# Reading a nanobody interface, mutation by mutation

A methionine sits in one of the target's loops, where aromatic side chains from the binder gather around it. The target is a bacterial protein containing an Activator of Hsp90 ATPase homologue 1/2-like C-terminal domain, and the binder is a 112-residue nanobody (VHH).

Target sequence: MNKAAENAKVEPFVISRTFDAPRELVFKVFTDPEHMKHWWGPKGFKVIAAEMDLRPGGTFHYGMQAPDGSTMWGRFVYREISAPDRVVFISSFSDAEGGLTRHPMAPGWPMEMLTVFAFEEIDDGRTKLNVTSSAYNASDEEIATFEKGYPSMTQGWGGTLEQLGTYLASVQKP

Starting binder: EVQLVESGGGLVQAGGSLRLSCVASGITLDDGFFAWYRQPPGNERDWVATIVGGDTDYADSVKGRFTVSRDNAKNTLYLQMNSLEPEDTATYYCWDMANFIWGQGTLVTVSS

Backbone model:
């Protein structure tokens, strides 16, 4: 077997976090654009558009504004929605009209990723979230670039999931 | 708060060298995905170089002249620019993939 065949076999990105919130609530805040507007994205960004059609083949198209005023757009194309257990989708950057685009700042990044949100009930009132992401329909070079990006993805997802934790606490206040 | 602060720009004669610094706070640079971009006067930002883990990549226009590196002890990303040409005149920005942030930029002016 040659090196190209071995390089095509790469482990997915994985990050896990536990939240002090019931699974049904955690699932809802991931699947309702009015909730996602409050926590989705890098720290300091504001969600400026969020349109969700929550069904297989439907899309979530979002826009975010950085502190410097510049914008970034992305989309999910849903593949599976199994409430309250899991959501599977193809994620990518997009233009403002919802068209597929490359990562604007990272040459060689895969255009699309297969991403899974899995929600596990730990006990009454607590939820473990597992996020898994793999390069999708990508060249060997794009897969290698994606794998090298795992440390940055851990840090970026970590920040976003910290915001989620804060948001979940706020919506559960009496 | 995550911040990137570029420095080291200035006026230099063609053929000269400069080393730019990008100091990060609120994050660790160790094995992260970072890039340098530059914006020539009146033009769009252009990709210059990328560093991720131990790997680097460069735009054709700077390959062999520019080197990106990092110093983990100082949490600082560097761009060593040698054999500078007037076409290298630009504001230089570092970029952090994890947080999608830029620094404020540092101006490099290369005189003929």
């Amino acid at each position: 077997m040659n090196k190209a065949a071995e390089n095509a076999k790469v482990e997915p990105f994985v990050i896990s976090r536990t939240f002090d919130a019931p699974r049904e609530l955690v699932f809802k805040v991931f699947t309702d654009p009015e909730h996602m507007k409050h926590w989705w994205g890098p720290k300091g960004f504001k969600v400026i558009a969020a349109e969700m059609d929550l069904r297989p083949g439907g899309t979530f198209h979002y826009g975010m504004q950085a502190p410097d005023g510049s914008t970034m757009w992305g989309r999910f194309v849903y593949r599976e929605i199994s409430a309250p257990d899991r959501v599977v989708f193809i994620s990518s950057f997009s233009d403002a009209e919802g068209g597929l685009t490359r990562h604007p700042m990272a040459p060689g990044w895969p255009m699309e990723m297969l991403t899974v949100f899995a929600f596990e009930e730990i006990d009454d009132g607590r939820t473990k979230l597992n996020v898994t992401s793999s390069a999708y329909n990508a060249s060997d070079e794009e897969i290698a670039t994606f794998e090298k990006g795992y440390p940055s993805m851990t840090q970026g997802w970590g920040g976003t999931l910290e915001q989620l934790g804060t948001y979940l606490a706020s919506v559960q206040k009496p | 708060e995550v911040q990137l602060v570029e420095s080291g720009g200035g006026l230099v004669q063609a053929g000269g060298s400069l080393r730019l610094s990008c100091v990060a706070s609120g994050i660790t640079l160790d094995d992260g995905f970072f890039a340098w971009y530059r914006q020539p006067p009146g033009n769009e930002r252009d990709w210059v170089a990328t560093i991720v883990g131990g790997d680097t990549d460069y735009a054709d226009s700077v390959k062999g002249r520019f080197t990106v590196s990092r110093d983990n002890a100082k949490n600082t990303l560097y761009l060593q620019m040698n054999s500078l040409e007037p076409e290298d005149t630009a504001t230089y920005y570092c970029w952090d993939m994890a947080n999608f942030i830029w620094g404020q930029g540092t101006l490099v002016t290369v005189s003929s």

Every structure and binding effect described here is a computational prediction, not a measurement. Numbering runs sequentially along each chain, without an antibody numbering scheme. That methionine is M105, and the site also takes in neighbouring loops, strands and a helical stretch from T145 to G159. Each design is built on, and compared with, the best so far, called the current lead.

## D55N

Problem: The binder's D55, in CDR2, packs against the target's K148 and forms a salt bridge with it. Does D55N improve predicted binding?

Solution: No, it makes predicted binding far worse, and no reliable pose emerges. Asparagine has nearly the same shape but no charge, which suggests that the salt bridge anchors CDR2. D55 stays.

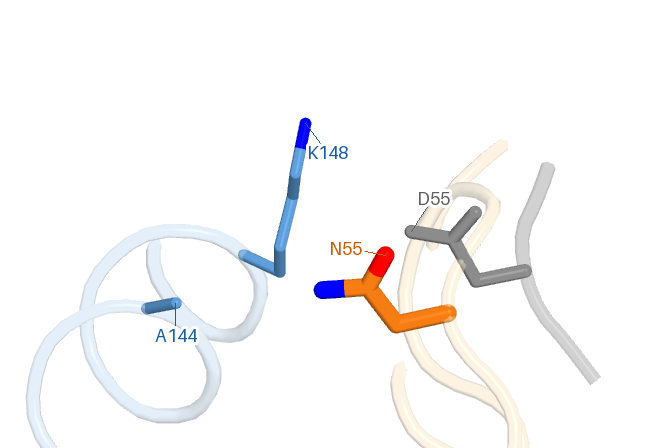
D55N near target A144 and K148, with the old side chain gray, the new one orange and target residues blue. The close-ups each come from a single predicted structure, whose polar contacts are dashed; the text follows the consensus of the predictions, so the two can differ.

## A98L

Problem: In CDR3, A98 rests against S152 and Q155 of the target helix. Would A98L disrupt binding in the model?

Solution: Yes, predicted binding suffers. Leucine touches target W109, G149 and S152, while binder F33 loses target A106 and binder M97 loses W109. Other contacts appear, but the extra bulk probably pushes the loops out of their fit. Alanine stays.

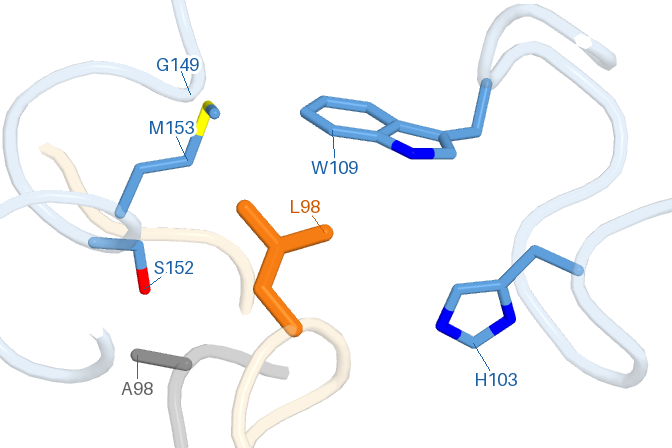
A98L among target H103, W109, G149, S152 and M153, with the old binder laid onto the new pose.

## N99Y

Problem: N99, in CDR3, only grazes the target's P42, F45 and Q155. How would you describe the impact of N99Y on binding?

Solution: Positive, the prediction says. Tyrosine packs against target K43 and Q155 and hydrogen-bonds to the Q155 backbone. Its long ring plausibly fills a gap that asparagine leaves open. N99Y joins the current lead.

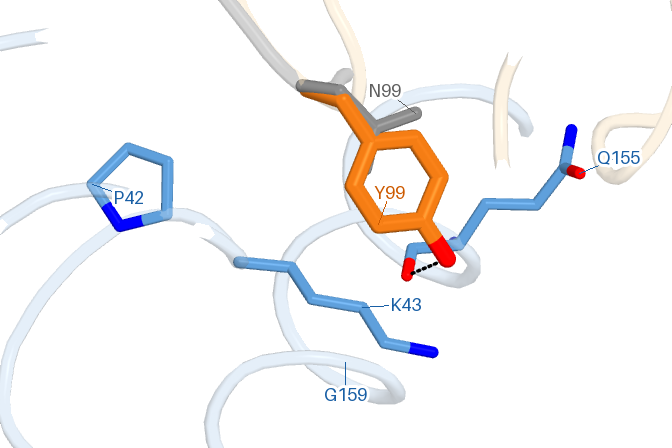
N99Y beside target P42, K43, Q155 and G159.

## A98W

Problem: The binder's A98 still lies against target S152 and Q155. Is it correct to say that the A98W variant outperforms the current lead?

Solution: Incorrect; it is predicted to underperform badly. Tryptophan reaches target M153, G156 and W157, and binder M97 loses touch with S152. Leucine hurts and the larger tryptophan hurts more, so space here seems tight. A98 remains.

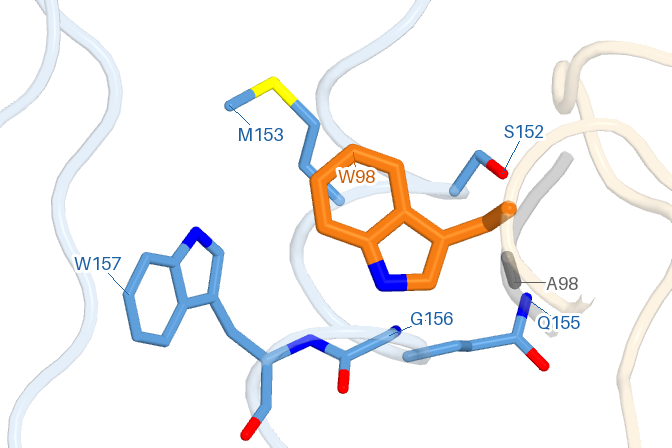
A98W with target S152, M153, Q155, G156 and W157.

## F33M

Problem: F33, in CDR1, packs on the target's A106 and W109, and its backbone hydrogen-bonds to target S152. Does F33M strengthen predicted binding?

Solution: No, modelled binding gets weaker. The backbone bond survives, but the packing on A106 and W109 is gone. A flexible chain apparently cannot replace a flat ring here, and the mutation is dropped.

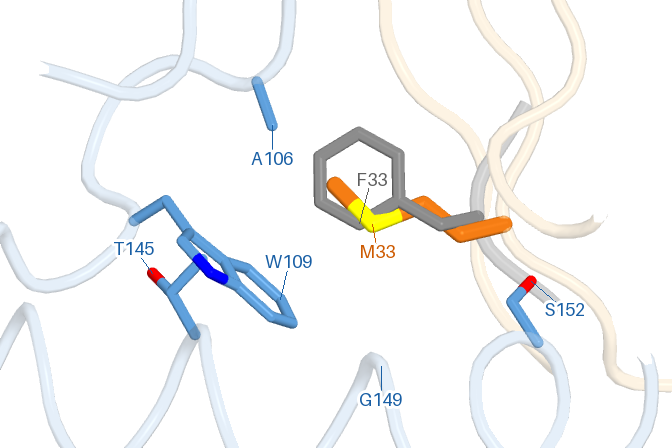
F33M near target A106, W109, T145, G149 and S152.

## F100M

Problem: F100, in CDR3, sits against a largely hydrophobic patch of the target formed by P42, F45, M72, F93 and H103. Predict the outcome of F100M on complex formation.

Solution: Complex formation is predicted to be favored. Methionine keeps F45, M72 and F93 while giving up P42 and H103. The contacts alone do not explain the gain, though a flexible chain may settle into this patch more easily than a rigid ring. F100M joins N99Y in the current lead.

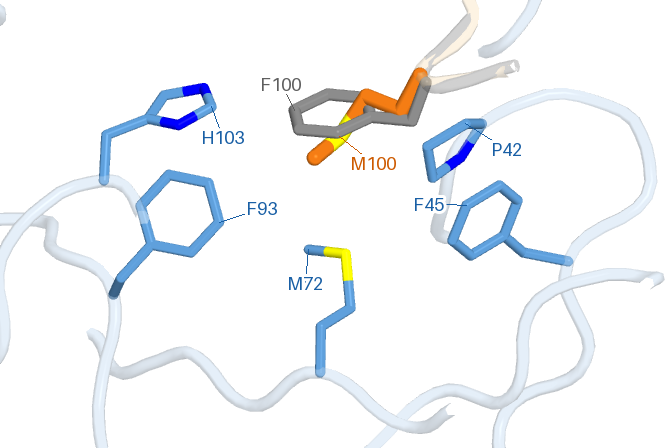
F100M among target P42, F45, M72, F93 and H103.

## Y99D

Problem: The binder's Y99 packs on target K43 and Q155 and hydrogen-bonds to the Q155 backbone. Does Y99D improve predicted binding?

Solution: No, it makes predicted binding much worse. Aspartate merely brushes target P42, F45 and Q155, and forms no salt bridge with K43. Losing the ring's packing and hydrogen bond is the likely cost. Tyrosine stays.

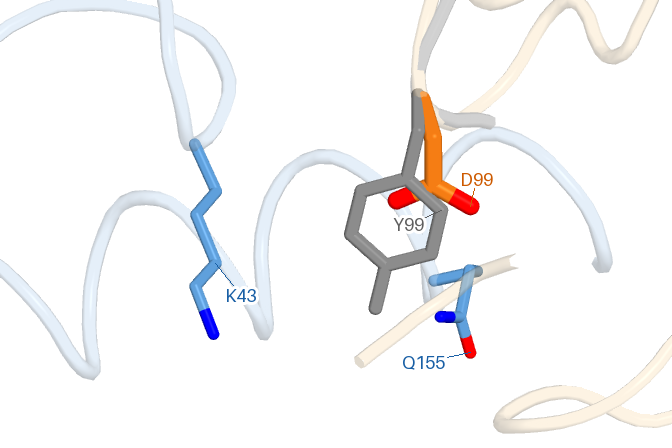
Y99D beside target K43 and Q155.

## W95V

Problem: At the start of CDR3, W95 packs against H103 and M105 in the target loop. Would W95V disrupt binding in the model?

Solution: Yes, predicted binding is severely disrupted, and the binder cannot be placed with confidence. Valine is hydrophobic but probably far too short to cover this loop. W95 is kept.

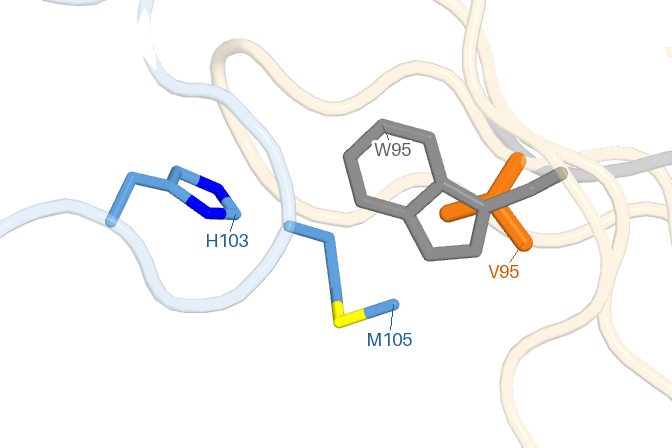
W95V near target H103 and M105.

## W95F

Problem: The same tryptophan, resting on target H103 and M105, now becomes a smaller aromatic residue. How would you describe the impact of W95F on binding?

Solution: Strongly negative, most likely, since the prediction again yields no dependable pose. Aromatic character alone seems insufficient, and the full size or shape of the indole ring may be needed. The current lead is unchanged.

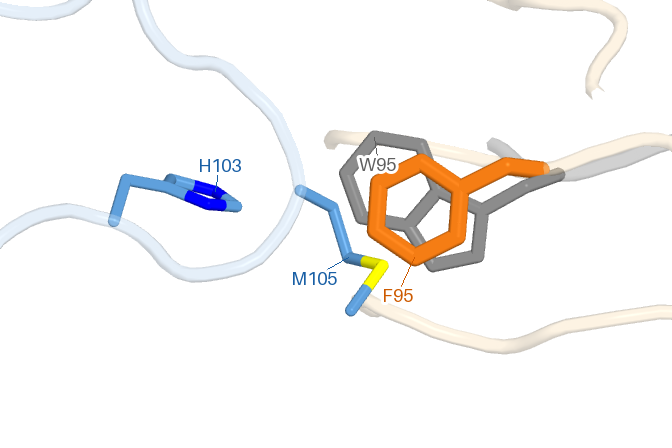
W95F near target H103 and M105.

## T28R

Problem: T28, in CDR1, hydrogen-bonds through its backbone to the target's Q155. Is it correct to say that the T28R variant outperforms the current lead?

Solution: Incorrect; predicted performance is on par. Arginine keeps the same bond and adds no contact. A backbone interaction can survive a change of side chain, which probably explains the tolerance. Threonine is retained.

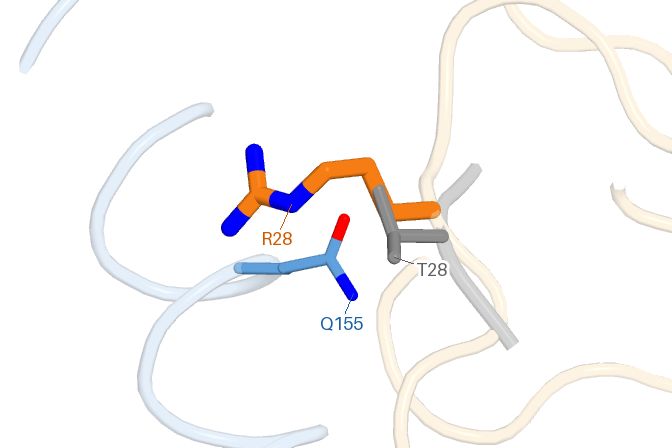
T28R beside target Q155.

## Y99K

Problem: The binder's Y99 lies against target K43 and Q155, with a hydrogen bond to the latter's backbone. Does Y99K strengthen predicted binding?

Solution: No, modelled binding gets much weaker. Lysine only skims target P42, F45, Q155 and G159, and binder Y37 loses its hydrogen bond to the backbone of target M105. Both charges fare poorly here, pointing to the missing tyrosine as the common cause. Y99 stays.

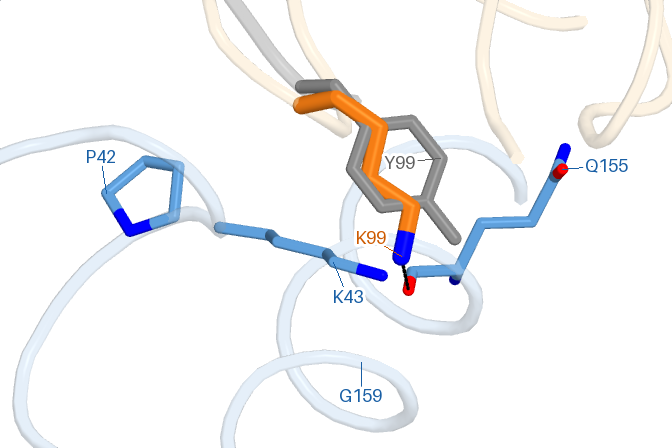
Y99K among target P42, K43, Q155 and G159.

## F33Y

Problem: The binder's F33 packs on target A106 and W109, with a backbone bond to S152. Predict the outcome of F33Y on complex formation.

Solution: Complex formation is predicted to be strongly favored. Tyrosine keeps those contacts, packs on target T145 and hydrogen-bonds to the backbone of target P107. Binder W47 also gains packing on P107, and binder W95 on A106. The ring seems to preserve what methionine loses, while the hydroxyl pins the target loop. F33Y enters the current lead.

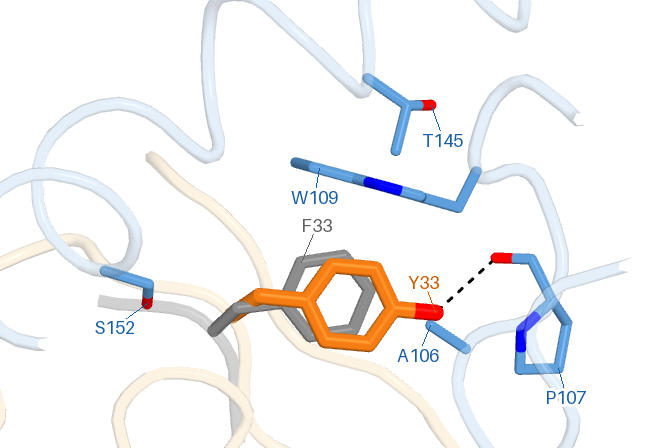
F33Y with target A106, P107, W109, T145 and S152.

## W95R

Problem: The binder's W95 now covers target H103, M105 and A106. Does W95R improve predicted binding?

Solution: No, it makes predicted binding far worse, leaving no trustworthy pose. Arginine has length, but it brings a charge to a mostly nonpolar contact and, like valine and phenylalanine, lacks the broad indole that this spot appears to need. Tryptophan stays.

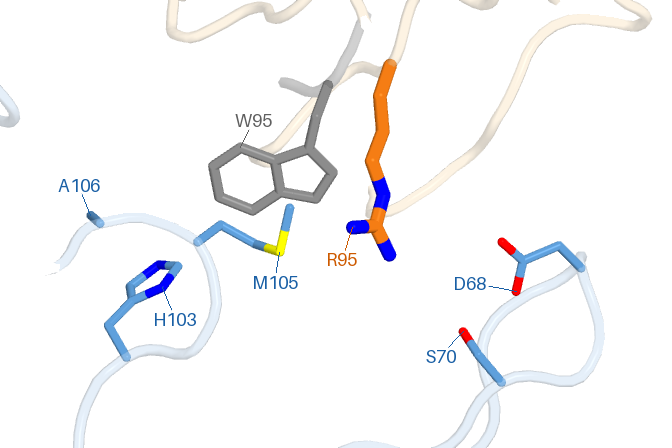
W95R near target D68, S70, H103, M105 and A106.

## M100F

Problem: In the current lead, M100 packs on target P42, F45, M72 and F93. Would M100F, restoring the original residue, disrupt binding in the model?

Solution: Yes, predicted binding declines. Phenylalanine regains target H103, but binder Y33 loses target T145 and binder W95 loses A106. The ring may shift the binder slightly off its seat. Methionine is preferred in both backgrounds and is kept.

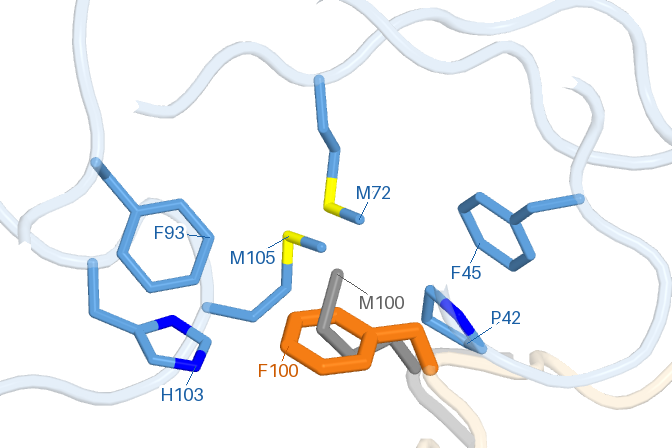
M100F among target P42, F45, M72, F93, H103 and M105.

## G53S

Problem: G53, in CDR2, makes only glancing contact with the target's K148. How would you describe the impact of G53S on binding?

Solution: Negative, according to the prediction. Serine engages K148 no better. Binder D31 gains target P151, but Y33 loses target T145 and W95 loses A106. The local contacts offer no explanation, although glycine may allow a backbone shape that serine resists. G53 remains.

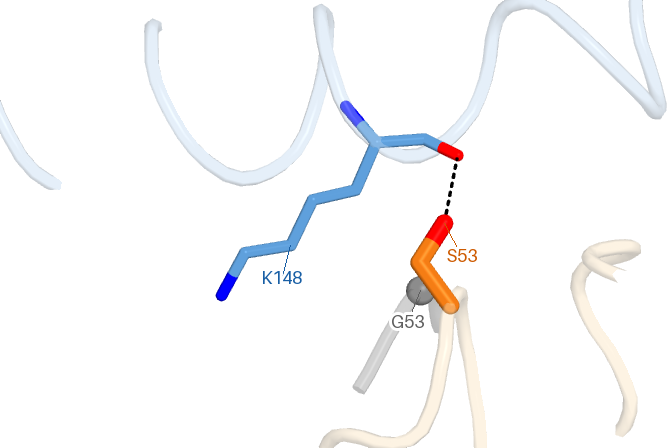
G53S beside target K148.

## G32R

Problem: G32, in CDR1, lightly touches the target's P151 and S152. Is it correct to say that the G32R variant outperforms the current lead?

Solution: Incorrect; it is predicted to underperform. Arginine packs on target P151, S152 and Q155 and hydrogen-bonds to Q155. However, binder T28 loses its bond to Q155, and binder Y33 loses both its bond to P107 and its packing on W109. The new contacts seem to displace more valuable ones, so glycine stays.

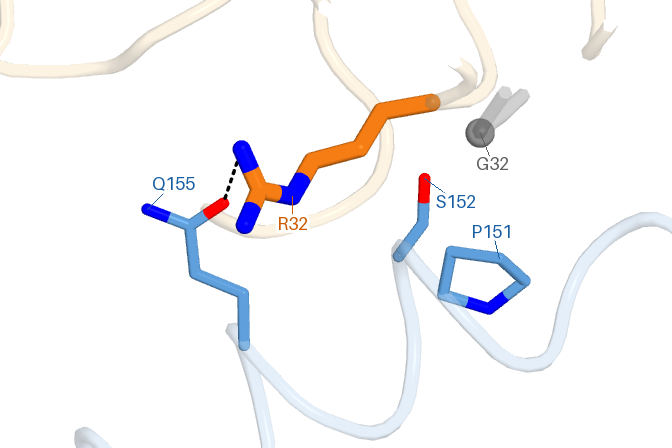
G32R with target P151, S152 and Q155.

## The final design

The best design overall is F33Y+N99Y+F100M. It is predicted to bind far better than the starting binder, with a confidently modelled interface.

Final binder: EVQLVESGGGLVQAGGSLRLSCVASGITLDDGYFAWYRQPPGNERDWVATIVGGDTDYADSVKGRFTVSRDNAKNTLYLQMNSLEPEDTATYYCWDMAYMIWGQGTLVTVSS

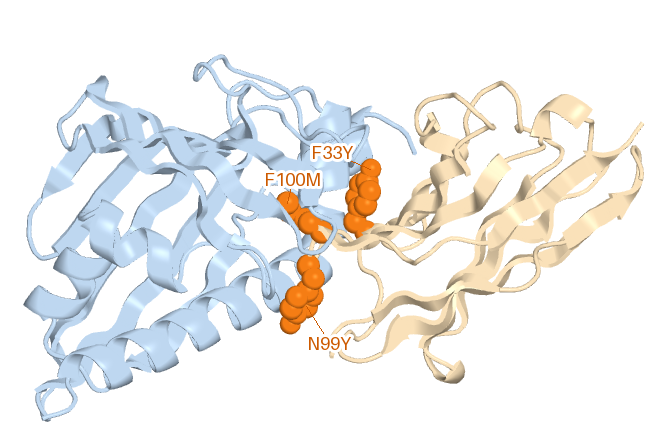
The whole final complex, with the target pale blue, the binder pale orange and the side chains that differ from the start as orange spheres.

## What this target wants

The predictions favor aromatic cover for the target loop from H103 to W109. That means tryptophan at binder position 95 and tyrosine at 33, whose hydroxyl can reach the P107 backbone. Framework residues Y37, W47 and W102 also rest on this loop, though their contributions are untested.

Elsewhere, the predictions favor a negative charge at binder position 55 opposite target K148, tyrosine at 99 against K43 and Q155, and flexible methionine at 100 in the patch around F45, M72 and F93. Position 28, which binds through its backbone, tolerates arginine.

They disfavor bulk at 98, the glycine replacements tried at 32 and 53, a charge in place of Y99, neutralizing D55, and losing the ring at 33 or the indole at 95. In these models, a new contact is worth little if it unsettles the ones that already hold the interface.